The target is a nucleotidyl transferase of the AbiEii/AbiGii toxin family from Lacticaseibacillus.

Target sequence: MVMAYNVETILAEKLESMVARKDLNTRLKDYYDLYLFDKVQIQNINSKTLKAALLATAKLRGTEGSLSSYTATIETLRTDTTLRSLWLKYQERNEYARGIEYAATCDAALDLVNAIGLP

Starting minibinder sequence: NNGAAARALLKAGGLEAFRRYLKRLREVLMSQGPDAAHRFFARAAREVFPGISQNDINIIFIQIMFVDDIDDEEELERVYEAVKETVRKYQ

Predicted complex (target, then binder):
Amino acid sequence: MVMAYNVETILAEKLESMVARKDLNTRLKDYYDLYLFDKVQIQNINSKTLKAALLATAKLRGTEGSLSSYTATIETLRTDTTLRSLWLKYQERNEYARGIEYAATCDAALDLVNAIGLP
Amino acid sequence: NNGAAARALLKAGGLEAFRRYLKRLREVLMSQGPDAAHRFFARAAREVFPGISQNDINIIFIQIMFVDDIDDEEELERVYEAVKETVRKYQ
């Protein structure tokens, strides 16, 4: 039984935004949030529920076409020099992100994609 | 006072009490980092609900940390309702 408090739904929304908008997604808090989630290691996160939430979010937002390329998209974002520069500025303004490498936020997103079995 | 603020958050002290606690938790996050903020929240949560599971502590912590704009009333209320739902079984 899951409603508005479902961590899987919130994660799906952040992950979908990152992938669907690609290098146009400058909401670097989404990158940080995915990193924080990976670090906290909540027990019993249901990967089926997370995948279902992601599919529902993509359907609602009309971005189902991106579902076949999540890994490749995040790998491209991982090496994007513009986003890396924006992350550095984000860290200057947001001390809570200090010491976290940009690539580590993308790696956290990849961990999530792998856990739910998306290509 | 961490105990009083955490009690307001976890015992449904209202949206403004919830906002005040989020500000406090964010101050710990900014000054001491995410591990310290997590421990700070976990201690308060166990004080308010001694039987609360570590997993529910972690869920609430993530729900709170995912808030984009602490001054966005609609977002704050949505997250507050989610936190209240998570702790309902400890009431």

All structures and changes in binding described here are computed predictions, not laboratory measurements.

The first variant makes the swap Phe66→Met in the binder's helix 4. Phe66 rests against target Ile10, Leu11, Lys14 and Asp33, and its backbone hydrogen bonds to target Lys29. The variant ranks lower, so the starting design remains the parent, the best design so far. Methionine keeps these contacts except Leu11, which suggests that a flexible chain fills the site less fully than a ring.

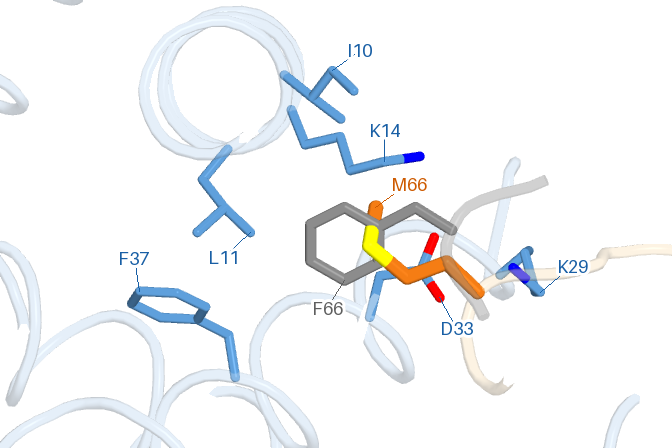
Phe66→Met, with the old side chain in gray, the new one in orange, and target Ile10, Leu11, Lys14, Lys29, Asp33 and Phe37 in blue. Each close-up shows one of several predicted models, with close polar atoms joined by dashes; the text counts only contacts that most of the models share.

Two helix 4 swaps come together in Asn55→Met and Gln63→Val. Asn55 only grazes target Ile42, as Gln63 does target Tyr5 and Val7. Predicted affinity falls, and both are dropped. Met55 lies against target Asn44, Val63 hardly reaches target Ile10, and the backbone of binder Val67 loses its hydrogen bond to target Lys29. Either swap could be responsible.

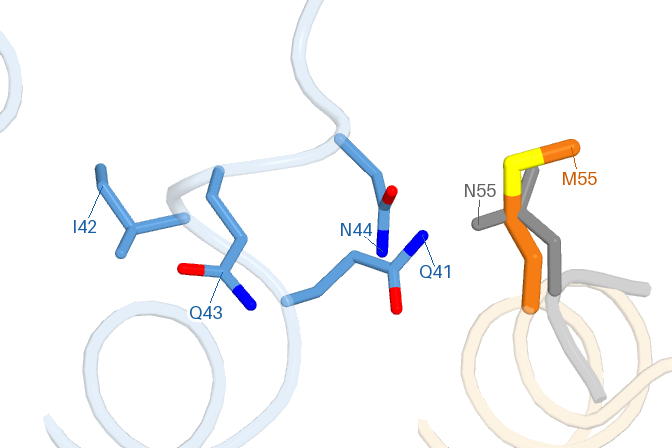
Asn55→Met beside target Gln41, Ile42, Gln43 and Asn44.

Met65→His replaces a helix 4 residue that leans on target Leu36 and hydrogen bonds through its backbone to target Lys29. The variant comes out far behind in the prediction, and Met65 stays. The binder can no longer be placed reliably, so its new contacts are unknown. A polar, rigid ring may be a poor substitute for methionine beside a leucine.

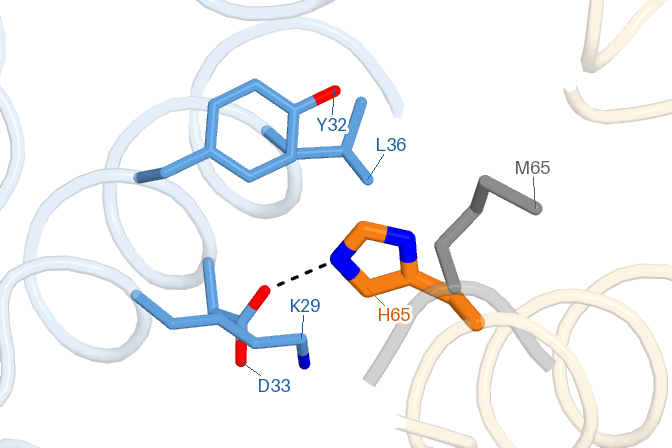
Met65→His with target Lys29, Tyr32, Asp33 and Leu36.

In the binder's helix 5, Glu85→Phe changes a residue with no consistent target contact. The variant ranks lower and is set aside. Its position on the target is uncertain, and the contacts do not explain the loss.

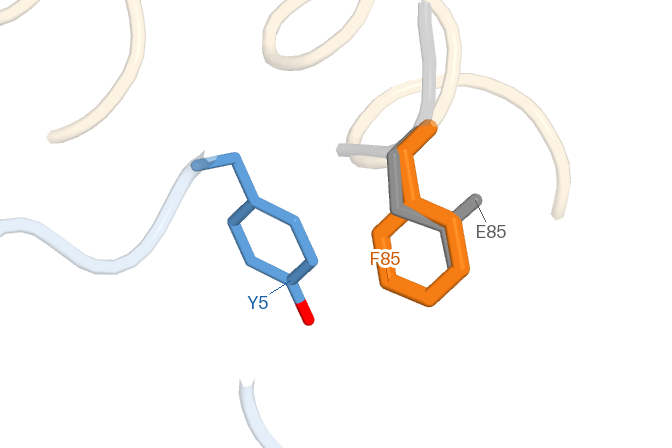
Glu85→Phe near target Tyr5, with the variant laid onto the parent's pose.

The next variant combines Met30→Gln in helix 2 with Pro34→Ala in helix 3. Met30 sits against target Tyr96, while Pro34 brushes target Leu36 and Lys39. Predicted affinity rises, and this variant becomes the parent. Gln30 still meets Tyr96, and Ala34 lightly touches target Tyr32 and Leu36. Such similar contacts offer no clear explanation, and neither swap can be credited alone.

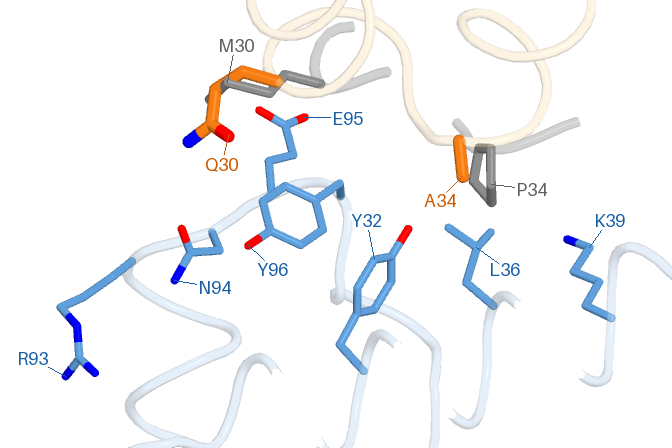
Met30→Gln and Pro34→Ala with target Tyr32, Leu36, Lys39, Asn94 and Tyr96.

Ile62→Leu moves a branch in a helix 4 side chain surrounded by target Val7, Leu36, Phe37, Val40 and Ile42. The variant ranks about level with the parent, which keeps isoleucine. Leucine loses Val7 but holds the rest, so this hydrophobic patch appears to accept either shape.

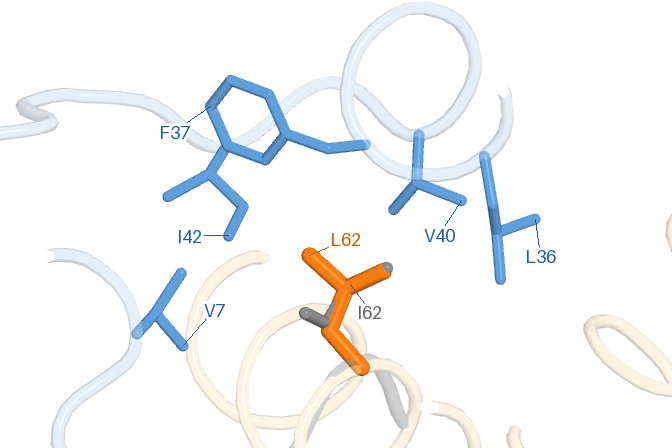
Ile62→Leu among target Val7, Leu36, Phe37, Val40 and Ile42.

Phe66→Glu puts an acid in place of the ring that contacts target Ile10, Leu11, Lys14 and Asp33. Predicted affinity falls steeply, and Phe66 is retained. No dependable arrangement of the complex emerges. Although glutamate could in principle pair with Lys14, burying a charge beside hydrophobic residues and the acidic Asp33 probably costs much more than that pairing would return.

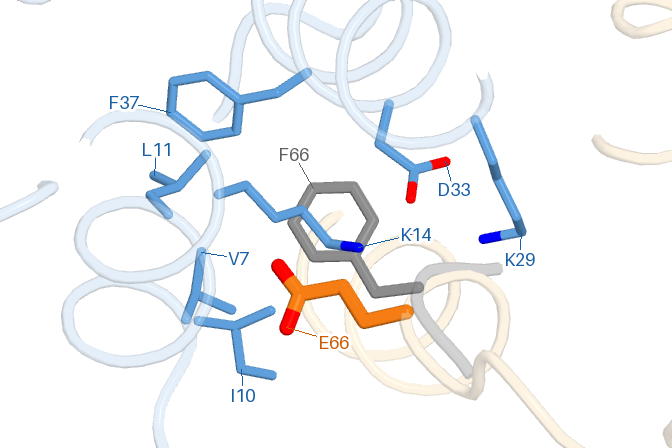
Phe66→Glu laid onto the parent's pose, near target Ile10, Leu11, Lys14, Asp33 and Phe37.

Asp68→Asn removes a charge from the binder loop after helix 4. Asp68 forms salt bridges with target Lys14, Arg27 and Lys29, and also lies close to target Asp30 and Asp33. The variant comes out ahead in the prediction and becomes the parent. Asn68 hydrogen bonds to Lys14 and rests against Arg27. Elsewhere, binder Gln30 gains a hydrogen bond to target Asn94, binder Gln63 meets target Ile10, and the backbone of binder Phe66 bonds to Lys14. Relief of repulsion from the target's aspartates, along with these new contacts, plausibly outweighs the lost salt bridges. A charge has to be judged against all its neighbours.

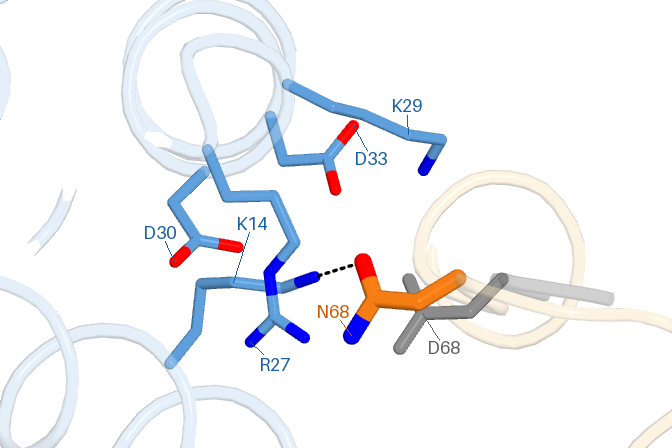
Asp68→Asn with target Lys14, Arg27, Lys29, Asp30 and Asp33.

Gln63→Leu alters the helix 4 residue that now lies against target Ile10. The variant ranks higher, and the swap is carried forward. Leu63 contacts both Val7 and Ile10 of the target. These side chains offer an amide no hydrogen bonding partner, so a hydrocarbon of similar size is likely the better match.

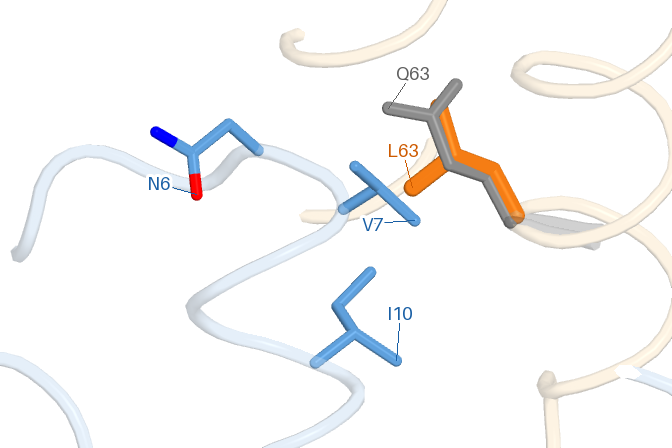
Gln63→Leu beside target Asn6, Val7 and Ile10.

Leu63→Thr is then paired with Arg78→Thr in helix 5. In the parent, Leu63 covers target Val7 and Ile10, and Arg78 lies against target Tyr5. This variant ranks far lower, and neither swap is kept. Thr78 still meets Tyr5, but Thr63 only skims its neighbours, and binder Phe66 loses contact with target Phe37. A short, polar residue at 63 may loosen the hydrophobic packing, though its effect cannot be separated from that of Thr78.

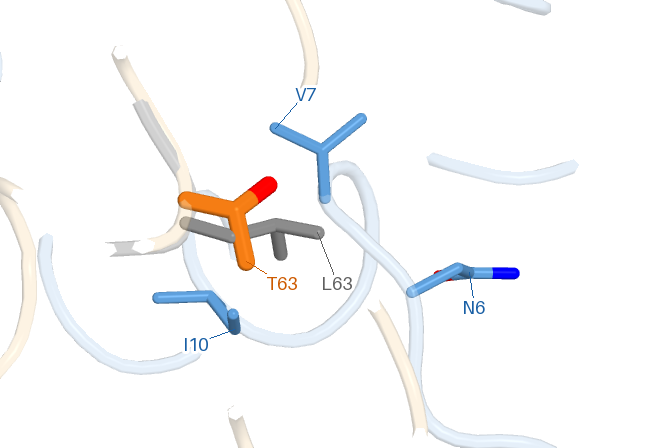
Leu63→Thr beside target Asn6, Val7 and Ile10.

Asn55→Ser shortens a side chain that, in the current parent, touches target Gln43 and hydrogen bonds to its backbone. Predicted affinity falls, so Asn55 stays. Serine makes only glancing contact with target Gln41 and Asn44. It can form hydrogen bonds too, but seems too short to make this one.

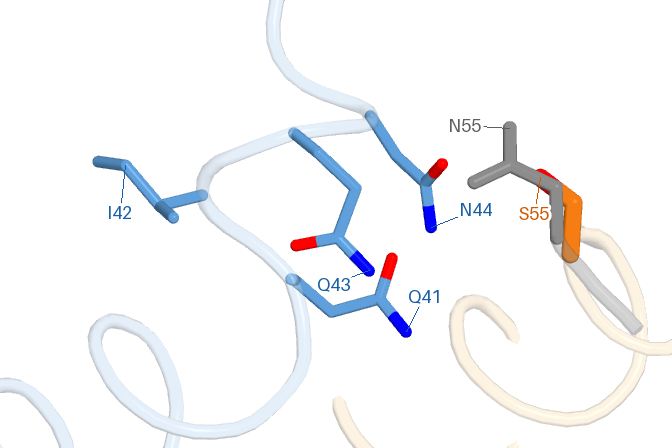
Asn55→Ser with target Gln41, Ile42, Gln43 and Asn44.

Ile62→Leu returns in the parent that now carries Leu63 and Asn68, where Ile62 contacts target Leu36, Phe37, Val40 and Ile42. Predicted affinity is about unchanged, and isoleucine remains. Leucine keeps the same partners, although binder Leu63 loses target Ile10 and binder Phe66 loses target Phe37. A similar result in both backgrounds suggests that hydrophobic bulk matters more here than exact branching.

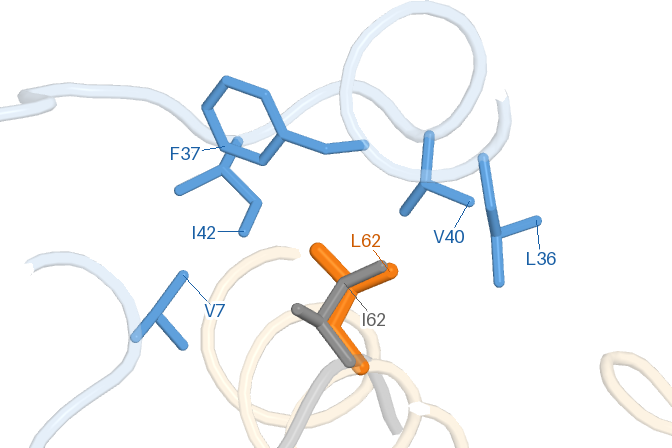
Ile62→Leu with target Val7, Leu36, Phe37, Val40 and Ile42.

Glu81→Arg reverses a charge in helix 5, at a position without a lasting target contact. The variant comes out even in the prediction and is not adopted. Arginine finds no regular partner either, which probably explains the indifference.

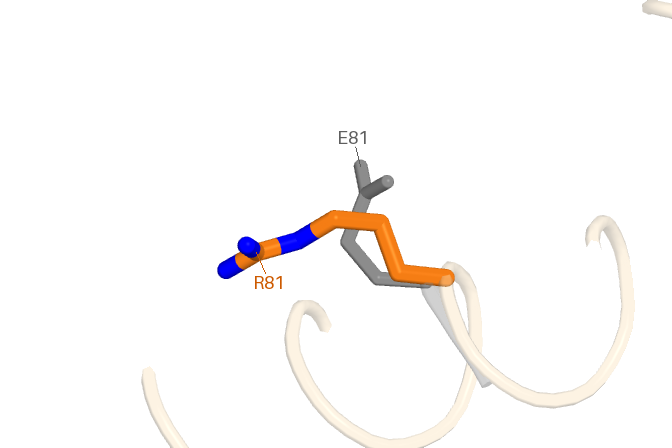
Glu81→Arg, with no target residue near enough to draw.

Phe66→Trp and Asn68→Lys are made together. Phe66 sits among target Ile10, Leu11, Lys14, Asp33 and Phe37, with a backbone hydrogen bond to Lys14, while Asn68 bonds to Lys14 and touches target Arg27. Predicted affinity falls sharply, and the parent stands. Trp66 keeps the ring's neighbours, adds target Val7, and hydrogen bonds to the backbone of Asp33, but the bond to Lys14 is gone. Lys68 forms a salt bridge with target Asp30 yet lies near the positive Lys14 and Arg27. Binder Ile59 gains target Val7, while binder Gln30 and Phe61 lose target Asn94 and Leu36, respectively, and binder Arg26 moves away from target Lys29. Charge repulsion, a shift forced by the larger ring, or both could account for the loss.

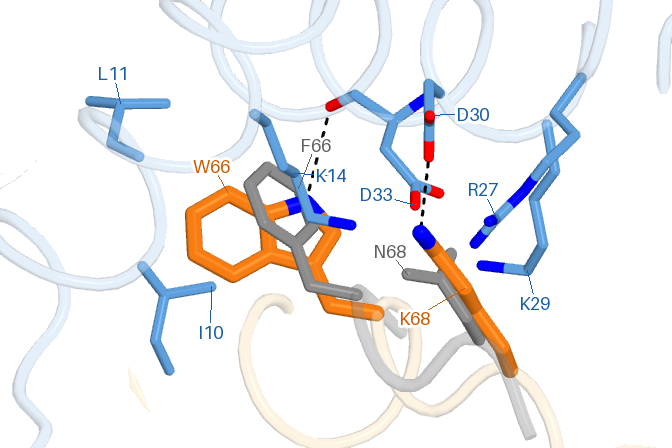
Phe66→Trp and Asn68→Lys with target Ile10, Leu11, Lys14, Arg27, Asp30 and Asp33.

In helix 2, Leu29→Asn replaces a side chain resting on target Tyr96. The variant comes out behind in the prediction, and Leu29 is kept. Asparagine still touches Tyr96, but neighbouring binder Gln30 loses its hydrogen bond to target Asn94. Leucine probably suits the aromatic surface better and helps hold Gln30 in place.

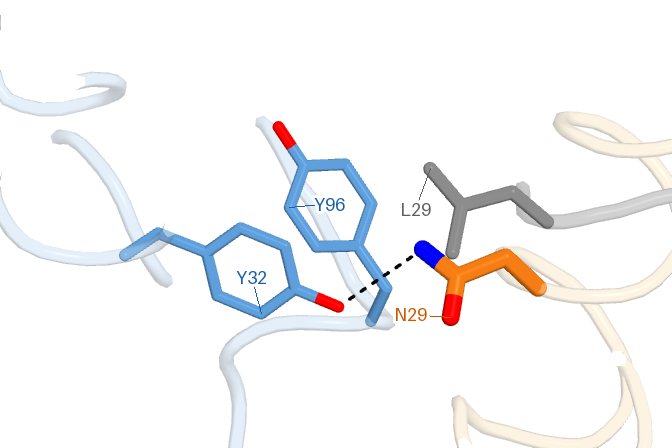
Leu29→Asn with target Tyr32 and Tyr96.

Arg24→Glu, also in helix 2, reverses the charge of a residue that has no stable partner on the target. The ranking hardly moves, and the parent is unchanged. Glu24 likewise makes no persistent contact, so the target presumably feels little of either charge.

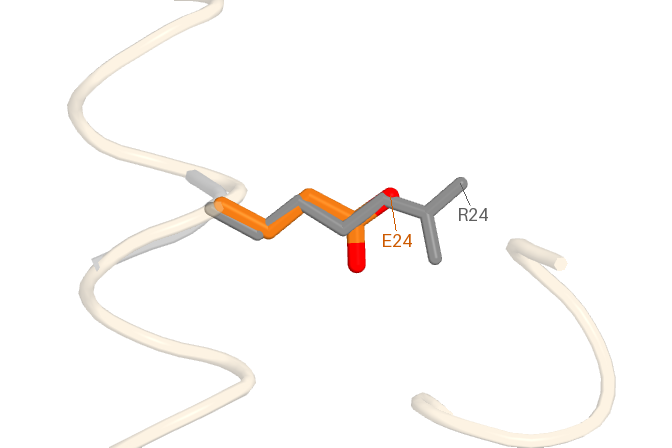
Arg24→Glu, with no target residue close enough to show.

Glu74→Tyr places an aromatic ring in helix 5, where the glutamate does not consistently reach the target. Predicted affinity holds about steady, and the swap is not kept. Tyrosine also fails to settle against the target, so its extra surface apparently goes unused.

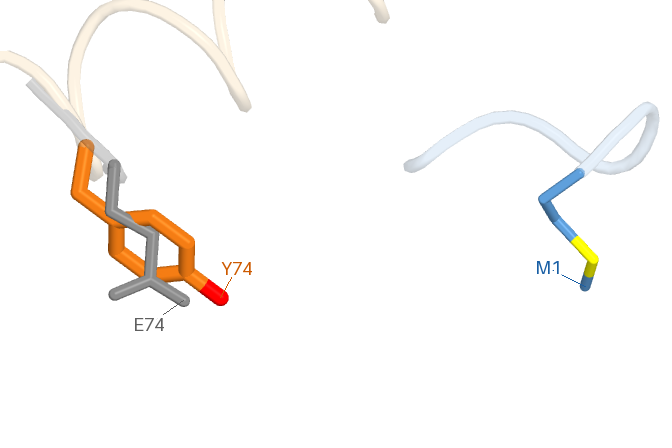
Glu74→Tyr with target Met1.

Asn58→Phe enlarges a helix 4 residue that contacts target Val40. The variant ranks far lower, and Asn58 remains. Phenylalanine touches both Val40 and Ile42 of the target, but binder Asn55 no longer lies against target Gln43, and binder Phe61 loses target Leu36. The ring may gain its local contact by pushing the rest of the helix out of position.

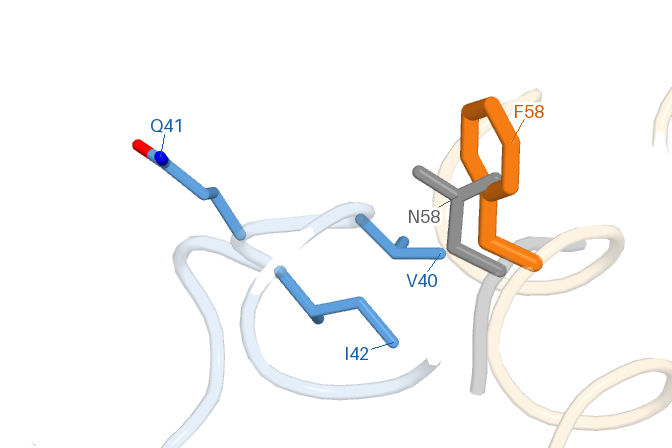
Asn58→Phe beside target Val40, Gln41 and Ile42.

The best design overall carries Met30→Gln, Pro34→Ala, Gln63→Leu and Asp68→Asn. It ranks far higher than the starting design, and its interface is predicted with confidence.

Final sequence: NNGAAARALLKAGGLEAFRRYLKRLREVLQSQGADAAHRFFARAAREVFPGISQNDINIIFILIMFVNDIDDEEELERVYEAVKETVRKYQ

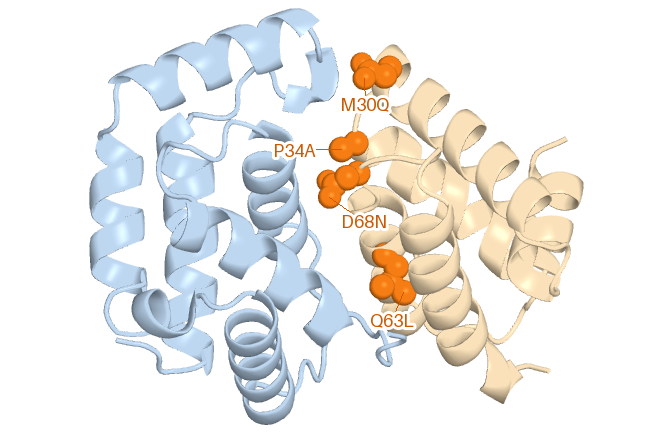
The whole final complex, with the target in pale blue, the binder in pale orange, and side chains that differ from the start as orange spheres.

Against this target, the predictions favor a hydrophobic face on the binder's helix 4. Phe61, Ile62 and Met65 together cover target Leu36, Phe37, Val40 and Ile42, with leucine about as acceptable at 62. Leucine is preferred to glutamine at 63, against target Val7 and Ile10. At 66, phenylalanine does better than methionine and far better than glutamate in the site around target Ile10, Leu11 and Lys14. On helix 2, a hydrophobic Leu29 is favored against target Tyr96.

Around this core, the predictions favor neutral hydrogen bonding groups: binder Asn55 at the backbone of target Gln43, and binder Asn68 at target Lys14, in a patch of mixed charge. The best design also bonds Gln30 to target Asn94, and the backbones of Met65 and Val67 to target Lys29.

The predictions argue against an acid at binder position 66 or 68, histidine at 65, asparagine at 29, serine at 55, and phenylalanine at 58 or 85. They also disfavor the pairs Met55 with Val63, Thr63 with Thr78, and Trp66 with Lys68. The swaps at 24, 74 and 81, which make no lasting target contact, change little. Overall, the predictions favor side chains that match the size and polarity of their site while leaving neighbouring contacts intact.